The surface covered by this antibody Fv took in a short helix, a hydrophobic strand beside it, an acidic patch and parts of both tails of its target, the U6 snRNA-associated Sm-like protein LSm3. Every complex here was modelled and every binding outcome predicted, with nothing measured.

The target sequence was: MGDKSNGNQERGQIAQPLDLVRLSLDERIYVKMRGDRELRGVLHAYDQHMNMILGEVEEIATIVDLDSPNPDQVQKVSRNIDMMYVRGDGVILVSPPMKA

The starting Fv was: VH: EVQLVESGPALVKPTQTLTLTCSFSGFSLSTSGVWLSWIRQPPGKALEWLALIAFSSRSDYITYSSSLKTRLTISKDTSKSQVVLTMTNMDPVDTATYYCARSFILLGNLTVTVDLWGRGTLVTVSS VL: QPVLTQPPSASGTPGQRVTISCSGSSSNIGSGYVSWYQQVPGTAPKLLIYGNSKRPSGVPDRFSGSKSATSASLAISGLQSEDEADYYCAANDSSLRLIQVFGGGTKLTVL

Structure prediction before any mutation:
């Protein structure tokens, strides 16, 4: 069970970055993945390696239209996913959701 | 687009209390959390971190610079999409440009990184 | 004094390659990630490099970052007049990973 901090640690309520992730449990979170993939979803669970279970996910991916006359044209597409397992080794960053 | 705008007095007399506001445009604090830092830079000197507030729909977490914690208070006003920093007992050494800035966690080493900055507001403390 | 040490100024002519150094310690640059910020006078600082060498969307690839031991470097190739700005390095500290420690800034002048 261990020695958890007591009420004498009122200052600095957030001691480490994982405290910020814990704050986000059951809240929507933004996740940037390798490969130009972005996710917004409800954080149901995570572990120390940032493997995550997300629900109500909106995935935004960048794709290249190979049939386009302009090969530099890219397109962002979105899809909705009810439940998604995210491997931590594919995650670049996490934050609260914010519109860009 | 999301923008952060700092506002407050340009001039403060010694011993007075400074109140700074960070306003969020293009983003609602009533339905979304944020991880935000206050940072200052005295003229010609290094940037200095002052405080971090992280909040969600359930609770707020707040951390202050240990050297300034007795002088600092940070709060939010979700109806106005604002975060407010108060600093008591101002002194000429507190003259600086004050910034608010958004943060994220970079997963490779679980470190907090500042990404989106306001333009900053210069506060001069002088008689 | 800034926790991270940068030269106070740097200069170059259009088309040149310029580097800006950032010196720290084993507790920050040596064990943490480095970020770089660009501030054009009168505007907000902008994240230029994060995670030592990664560029956010919209930052041209002529900006590059690197780190070695307790030092970091920002390189700007093909220098352009709009690159005239203040540049700040930042790094996470191993004891306070919730925040960044900063350099004092380098004013880059394009001649």
């Amino acid at each position: 069970m261990g020695d958890k901090s007591n009420g004498n640690q009122e200052r600095g309520q957030i001691a480490q970055p994982l405290d910020l992730v814990r704050l986000s449990l059951d809240e929507r979170i933004y996740v940037k993945m390798r490969g130009d993939r972005e996710l917004r979803g409800v954080l149901h669970a995570y572990d120390q390696h940032m493997n995550m279970i997300l629900g109500e996910v909106e995935e935004i991916a960048t794709i290249v239209d190979l049939d386009s006359p302009n090969p530099d044209q890219v397109q962002k597409v979105s899809r909705n996913i009810d439940m998604m397992y995210v491997r931590g080794d594919g995650v670049i960053l996490v934050s609260p959701p914010m519109k860009a | 687009e999301v923008q952060l705008v700092e506002s407050g007095p340009a001039l403060v007399k010694p011993t007075q209390t400074l109140t700074l506001t960070c306003s969020f445009s293009g983003f609602s604090l009533s339905t979304s959390g944020v991880w935000l830092s206050w940072i200052r830079q005295p003229p010609g000197k290094a940037l200095e971190w002052l405080a971090l507030i992280a909040f969600s729909s359930r609770s707020d977490y707040i951390t202050y610079s240990s050297s300034l914690k007795t002088r600092l208070t940070i709060s939010k006003d979700t109806s106005k999409s604002q975060v407010v920093l108060t600093m008591t007992n101002m002194d000429p050494v507190d003259t600086a440009t004050y910034y608010c800035a958004r943060s994220f966690i970079l997963l490779g080493n679980l470190t907090v990184t500042v990404d989106l900055w306001g333009r900053g507001t210069l506060v001069t403390v002088s008689s | 004094q800034p926790v991270l040490t940068q030269p106070p100024s740097a200069s170059g002519t259009p088309g040149q390659r310029v580097t800006i150094s950032c010196s720290g310690s084993s507790s920050n640059i040596g064990s943490g990630y480095v970020s770089w910020y660009q501030q054009v006078p009168g505007t907000a600082p902008k994240l230029l490099i994060y995670g030592n060498s990664k560029r956010p969307s919209g930052v041209p690839d002529r900006f590059s970052g690197s780190k070695s031991a307790t030092s970091a470097s920002l390189a700007i190739s093909g220098l352009q007049s709009e690159d005239e700005a203040d540049y700040y390095c930042a790094a996470n500290d191993s004891s306070l990973r919730l925040i960044q420690v900063f350099g004092g800034g380098t004013k880059l002048t394009v001649l």

Numbering ran sequentially along each chain, not by an antibody scheme. At the start, heavy-chain CDR-H3 lay along the target strand from Ile92 to Ser95, CDR-H2 faced target Asp26 and Glu27, and light-chain CDR-L3 met the helix around target Pro17.

The first variant carried heavy-chain Ser57→Arg, which was predicted to make a better binder than the starting design. Serine had hydrogen-bonded to target Glu27. Arginine kept the backbone hydrogen bond, lay against the glutamate and formed a salt bridge with it. That charge pairing probably outweighed a contact lost between heavy-chain Phe27 and target Met98, and this variant became the running best.

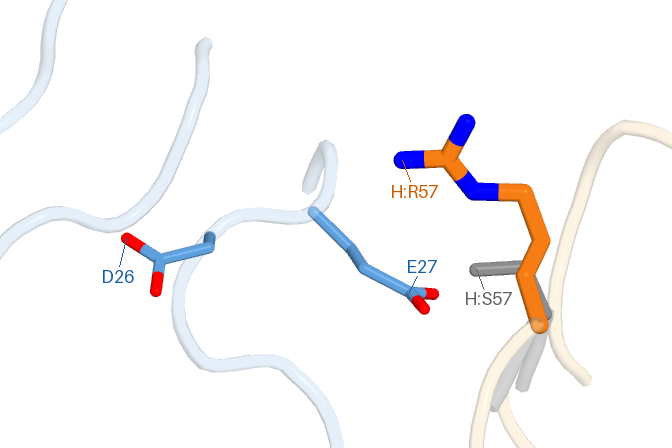
Heavy-chain Ser57→Arg beside target Asp26 and Glu27, with the old side chain gray, the new one orange and target residues blue. The close-ups each come from a single predicted structure, whose polar contacts are dashed; some don't hold up in repeat predictions, and the text doesn't count them.

For light-chain Arg97→Pro, the computed result was far weaker binding. Arginine had rested against target Pro17, whereas the variant could not be placed reliably. Proline may have both removed that contact and distorted CDR-L3 by restricting its backbone. Arginine stayed.

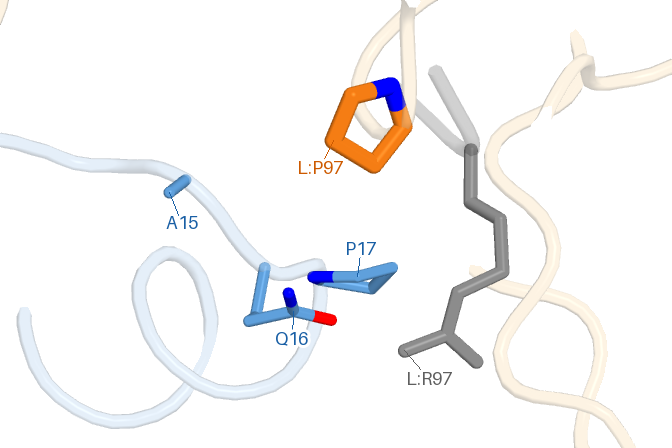
Light-chain Arg97→Pro near target Ala15, Gln16 and Pro17.

Compared with the running best, the binder carrying heavy-chain Arg57→Tyr, Ser59→Tyr and Phe104→Thr showed a large loss of predicted affinity. The old residues had, respectively, paired with target Glu27, grazed Leu23 and covered Leu93. No dependable complex emerged, so the lost charge, the added bulk and the missing phenyl ring all remained suspects.

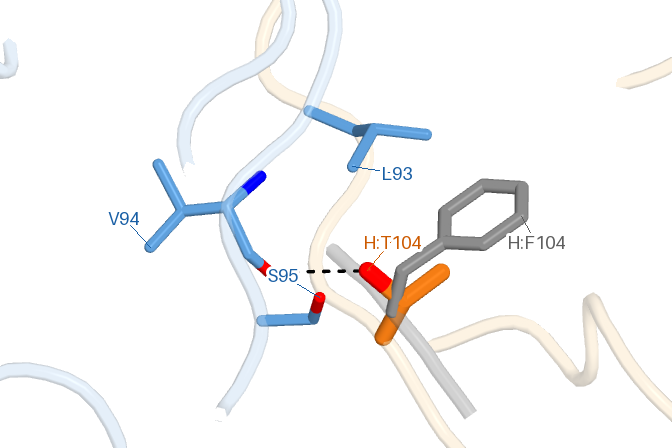
Heavy-chain Phe104→Thr beside target Leu93, Val94 and Ser95.

After heavy-chain Leu107→Asp and Leu110→Ile, the modelled interface was plausibly far less stable. Leu107 had nestled among target Met50, Val91, Leu93 and Val94, its backbone hydrogen-bonded to that of Ile92, while Leu110 touched target Pro17 and Leu18. The new contacts were uncertain, but burying a carboxylate in such a greasy site would likely be costly.

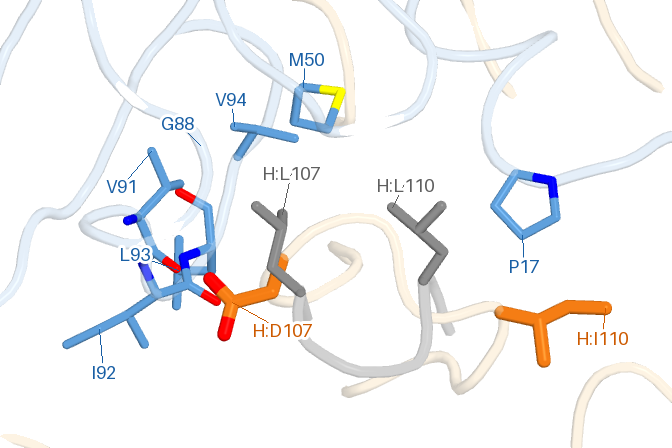
Heavy-chain Leu107→Asp and Leu110→Ile, overlaid on the earlier pose, with target Pro17, Met50 and Val91 to Val94.

Against the running best, heavy-chain Ala54→Met, Leu107→Gln and Leu110→Ile were predicted to leave a much poorer binder. Ala54 had only brushed target Leu20 and Leu23, and methionine may have crowded that spot. Glutamine, though neutral, may still have been too polar for Leu107's site. With three changes and no trustworthy structure, the causes could not be separated.

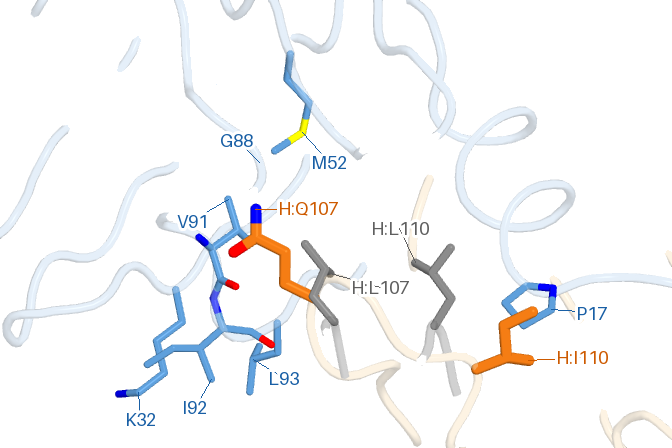
Heavy-chain Leu107→Gln and Leu110→Ile, overlaid on the earlier pose, with target Pro17, Lys32, Met52 and Val91 to Leu93.

The computation for heavy-chain Gly33→Asp with Tyr61→Leu gave much weaker binding. Gly33 had lightly touched target Pro96, and Tyr61 had skimmed target Gln9, Leu20 and Leu23. Such faint contacts did not explain the drop, and the variant's own placement was unresolved.

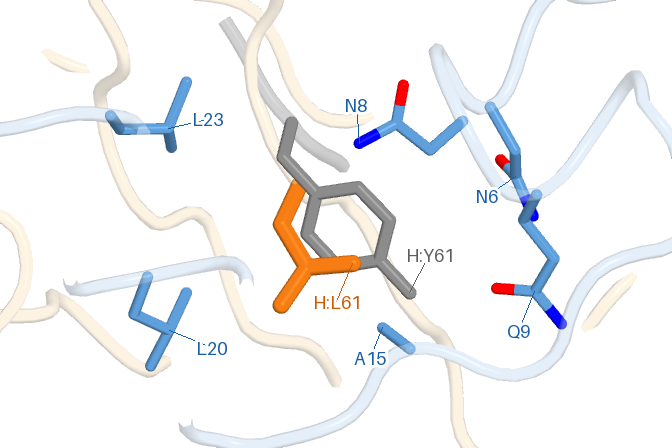
Heavy-chain Tyr61→Leu, overlaid on the earlier pose, near target Gln9, Ala15, Leu20 and Leu23.

Relative to the running best, the variant with heavy-chain Leu110→Ile and light-chain Leu98→His showed a steep fall in predicted affinity. Both leucines had leaned on target Pro17, the heavy-chain one also reaching Leu18 and the light-chain one Leu20. No reliable arrangement was found. Polar histidine or β-branched isoleucine may have fitted this hydrophobic stretch of helix poorly.

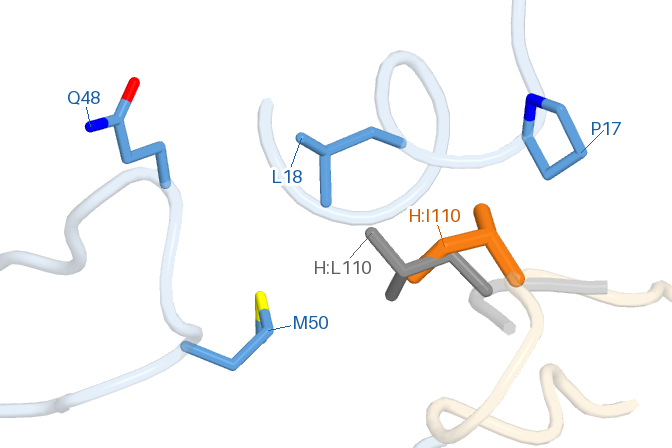
Heavy-chain Leu110→Ile among target Pro17, Leu18, Gln48 and Met50.

With heavy-chain Trp35→Leu, Ile105→Ser and Leu107→Glu, the interface was expected to be far less stable. Trp35 had spanned target Leu20 and Val94 to Pro96. Ile105 had contacted target Pro17, Leu20 and Val94, sharing a backbone hydrogen bond with the valine. The variant's position was uncertain, but together the substitutions presumably stripped hydrophobic bulk from the centre while adding a charge.

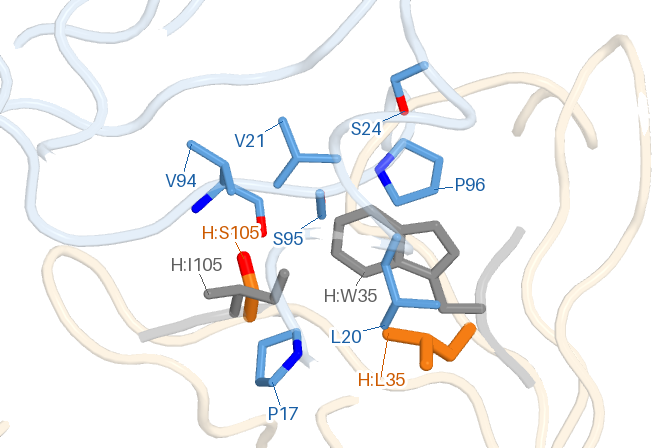
Heavy-chain Trp35→Leu and Ile105→Ser, overlaid on the earlier pose, with target Pro17, Leu20 and Val94 to Pro96.

Heavy-chain Arg57→Ser and Leu107→Asp were predicted to yield a far poorer binder than the running best. The pair gave up the salt bridge to target Glu27 and again put an acid where leucine had met target Met50 and the strand. Both could have hurt, though no credible complex showed how.

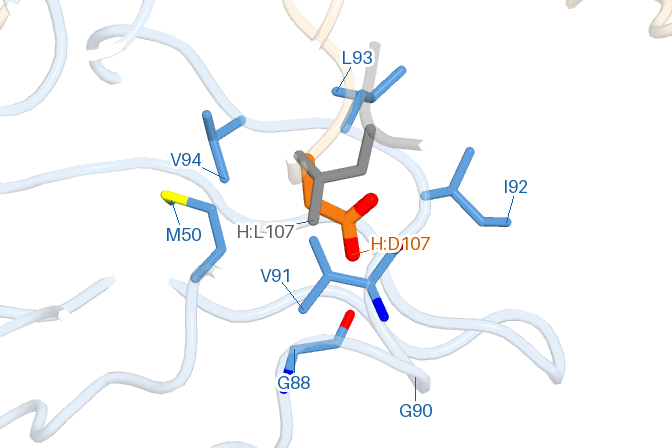
Heavy-chain Leu107→Asp, overlaid on the earlier pose, with target Met50 and Gly90 to Val94.

For heavy-chain Tyr61→Glu and Ile105→Tyr, computed binding was far weaker. Tyr61 had made only glancing contacts, while Ile105 had sat between the target's helix and strand. A tyrosine ring may have been too large there, but the new geometry was undetermined and the glutamate could also have contributed.

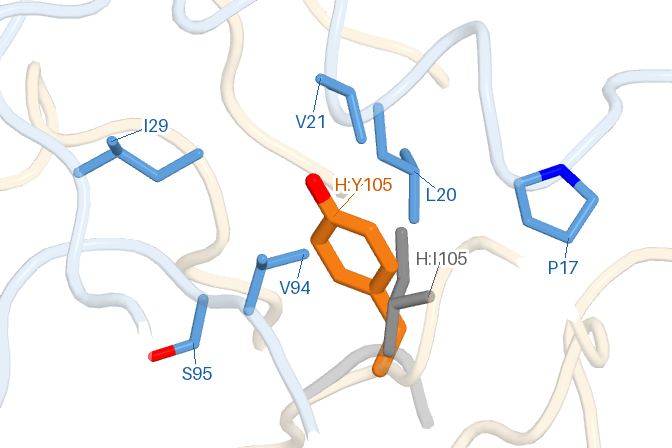
Heavy-chain Ile105→Tyr, overlaid on the earlier pose, among target Pro17, Leu20, Val21 and Val94.

In comparison to the running best, the binder carrying heavy-chain Gly33→Ser showed essentially no change in predicted affinity. Glycine had grazed target Pro96, and serine grazed Pro96 and Pro97. Elsewhere, light-chain Lys54 gained a contact with target Ile92. A small side chain seemed tolerated at this edge, but the running best still carried only heavy-chain Ser57→Arg.

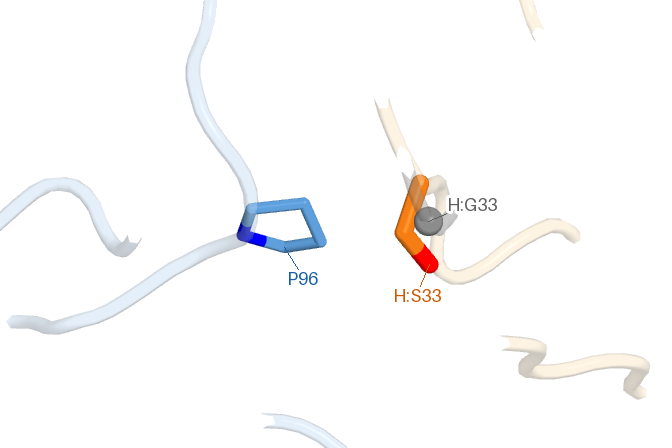
Heavy-chain Gly33→Ser beside target Pro96.

Following heavy-chain Ala54→Ser and Ser59→Arg, the modelled interface was plausibly much less stable. Both original residues had lain just within reach of target Leu23, and Ala54 of target Leu20 too. Those slight contacts offered no clear explanation, and the variant gave no dependable structure to inspect.

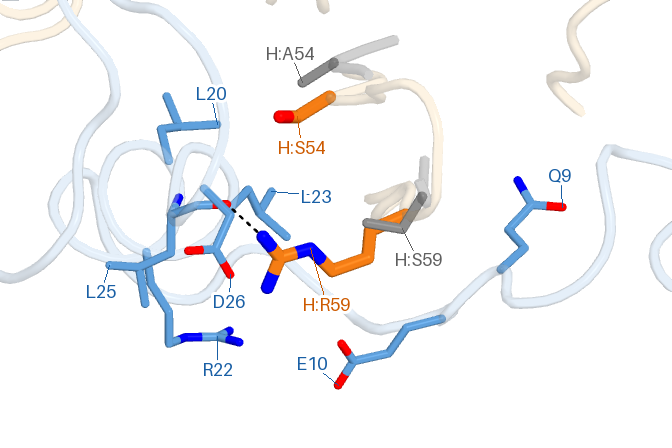
Heavy-chain Ala54→Ser and Ser59→Arg near target Gln9, Leu20, Arg22, Leu23 and Asp26.

Against the running best, heavy-chain Val34→Gly, Arg58→Lys and Ser59→Lys were predicted to produce a better binder. Gly34 brushed target Pro96, as valine had. Arg58 had by then only skimmed target Glu27, and Lys58 extended that light contact to target Leu25 and Asp26. Lys59 grazed target Gln9 as well as Leu23, while heavy-chain Ser56 lost a hydrogen bond to the target's Leu23 backbone. These small shifts hardly explained the gain, although extra positive charge near the acidic patch may have helped. All three substitutions were carried forward.

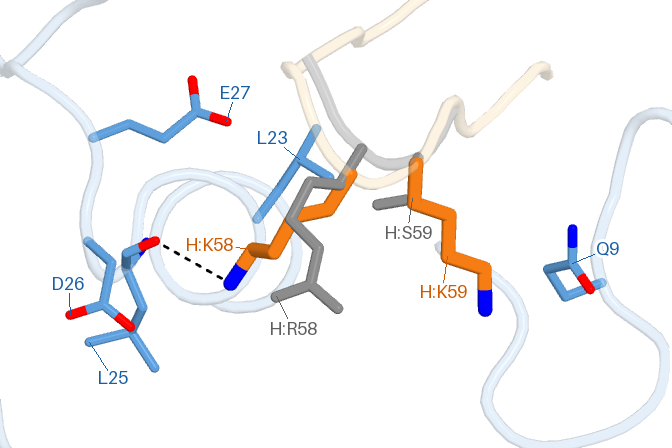
Heavy-chain Arg58→Lys and Ser59→Lys with target Gln9, Leu23 and Leu25 to Glu27.

For heavy-chain Arg102→Gly with Ser103→Leu, the computed outcome was tighter binding. Arginine had pressed against target Met98, which glycine scarcely reached, and leucine, like serine, only brushed target Ser95 and Pro96. The gains lay elsewhere: heavy-chain Asp115 formed a salt bridge with target Lys99 and light-chain Tyr50 settled against target Leu93, although heavy-chain Val112 lost its contact with target Pro17. The pair may have let CDR-H3 reseat itself, and both joined the running best.

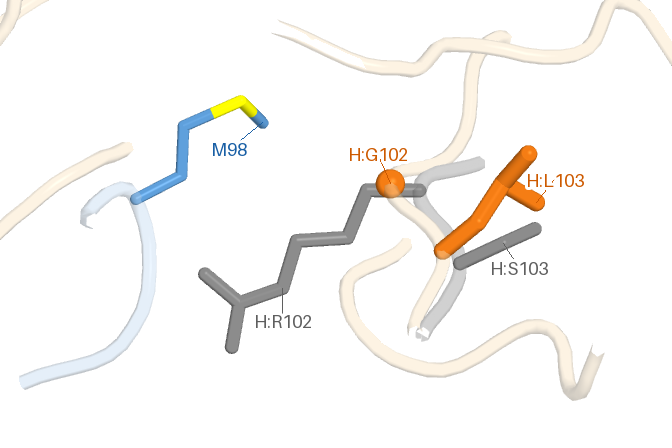
Heavy-chain Arg102→Gly and Ser103→Leu with target Met98.

Beside that running best, the binder carrying heavy-chain Gly33→Val and Asp115→Glu showed about the same predicted affinity. Valine made firm contacts with target Ser24, Glu27 and Pro96, where glycine had only skirted the surface. Glutamate preserved the salt bridge to target Lys99, and heavy-chain Tyr61 picked up target Asp19. The added contacts brought no evident benefit, and neither substitution was kept.

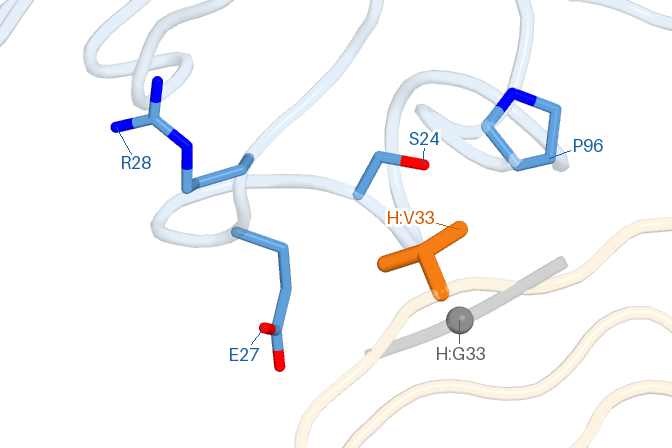
Heavy-chain Gly33→Val among target Ser24, Glu27, Arg28 and Pro96.

The best design overall therefore carried heavy-chain Val34→Gly, Ser57→Arg, Arg58→Lys, Ser59→Lys, Arg102→Gly and Ser103→Leu, with the light chain unchanged. It was predicted to bind far better than the start, through a confidently modelled interface.

Its sequence was: VH: EVQLVESGPALVKPTQTLTLTCSFSGFSLSTSGGWLSWIRQPPGKALEWLALIAFSRKKDYITYSSSLKTRLTISKDTSKSQVVLTMTNMDPVDTATYYCAGLFILLGNLTVTVDLWGRGTLVTVSS VL: QPVLTQPPSASGTPGQRVTISCSGSSSNIGSGYVSWYQQVPGTAPKLLIYGNSKRPSGVPDRFSGSKSATSASLAISGLQSEDEADYYCAANDSSLRLIQVFGGGTKLTVL

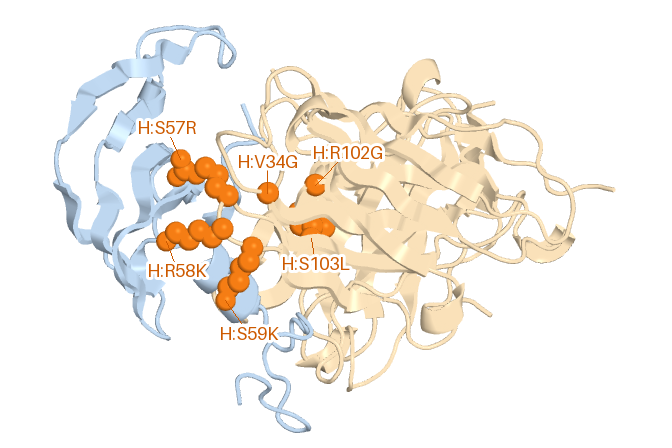
The whole final complex, with the target pale blue, the binder pale orange and side chains that differ from the start as orange spheres.

So what did this target want from a binder? The predictions favored a hydrophobic centre, with heavy-chain Ile105 and Leu107 pairing backbone to backbone with target Val94 and Ile92. Around them, aromatic heavy-chain Trp35 and Phe104, aliphatic heavy-chain Leu106 and Leu110, and light-chain Leu98 covered the strand and helix. At the rim, they favored complementary charges: heavy-chain Arg57 against target Glu27, the only gain traced to a single substitution, accompanied in the final model by heavy-chain Lys58 against target Asp26 and an acid at heavy-chain position 115 against target Lys99. Heavy-chain position 33 tolerated small neutral side chains.

The predictions argued against proline at light-chain position 97, and against combinations that made the centre polar or charged or changed the size of its side chains. Every variant that replaced heavy-chain Leu107 with a polar or acidic residue fared far worse, though always alongside other substitutions. On balance, they favored keeping that centre hydrophobic and matching the target's charges around it.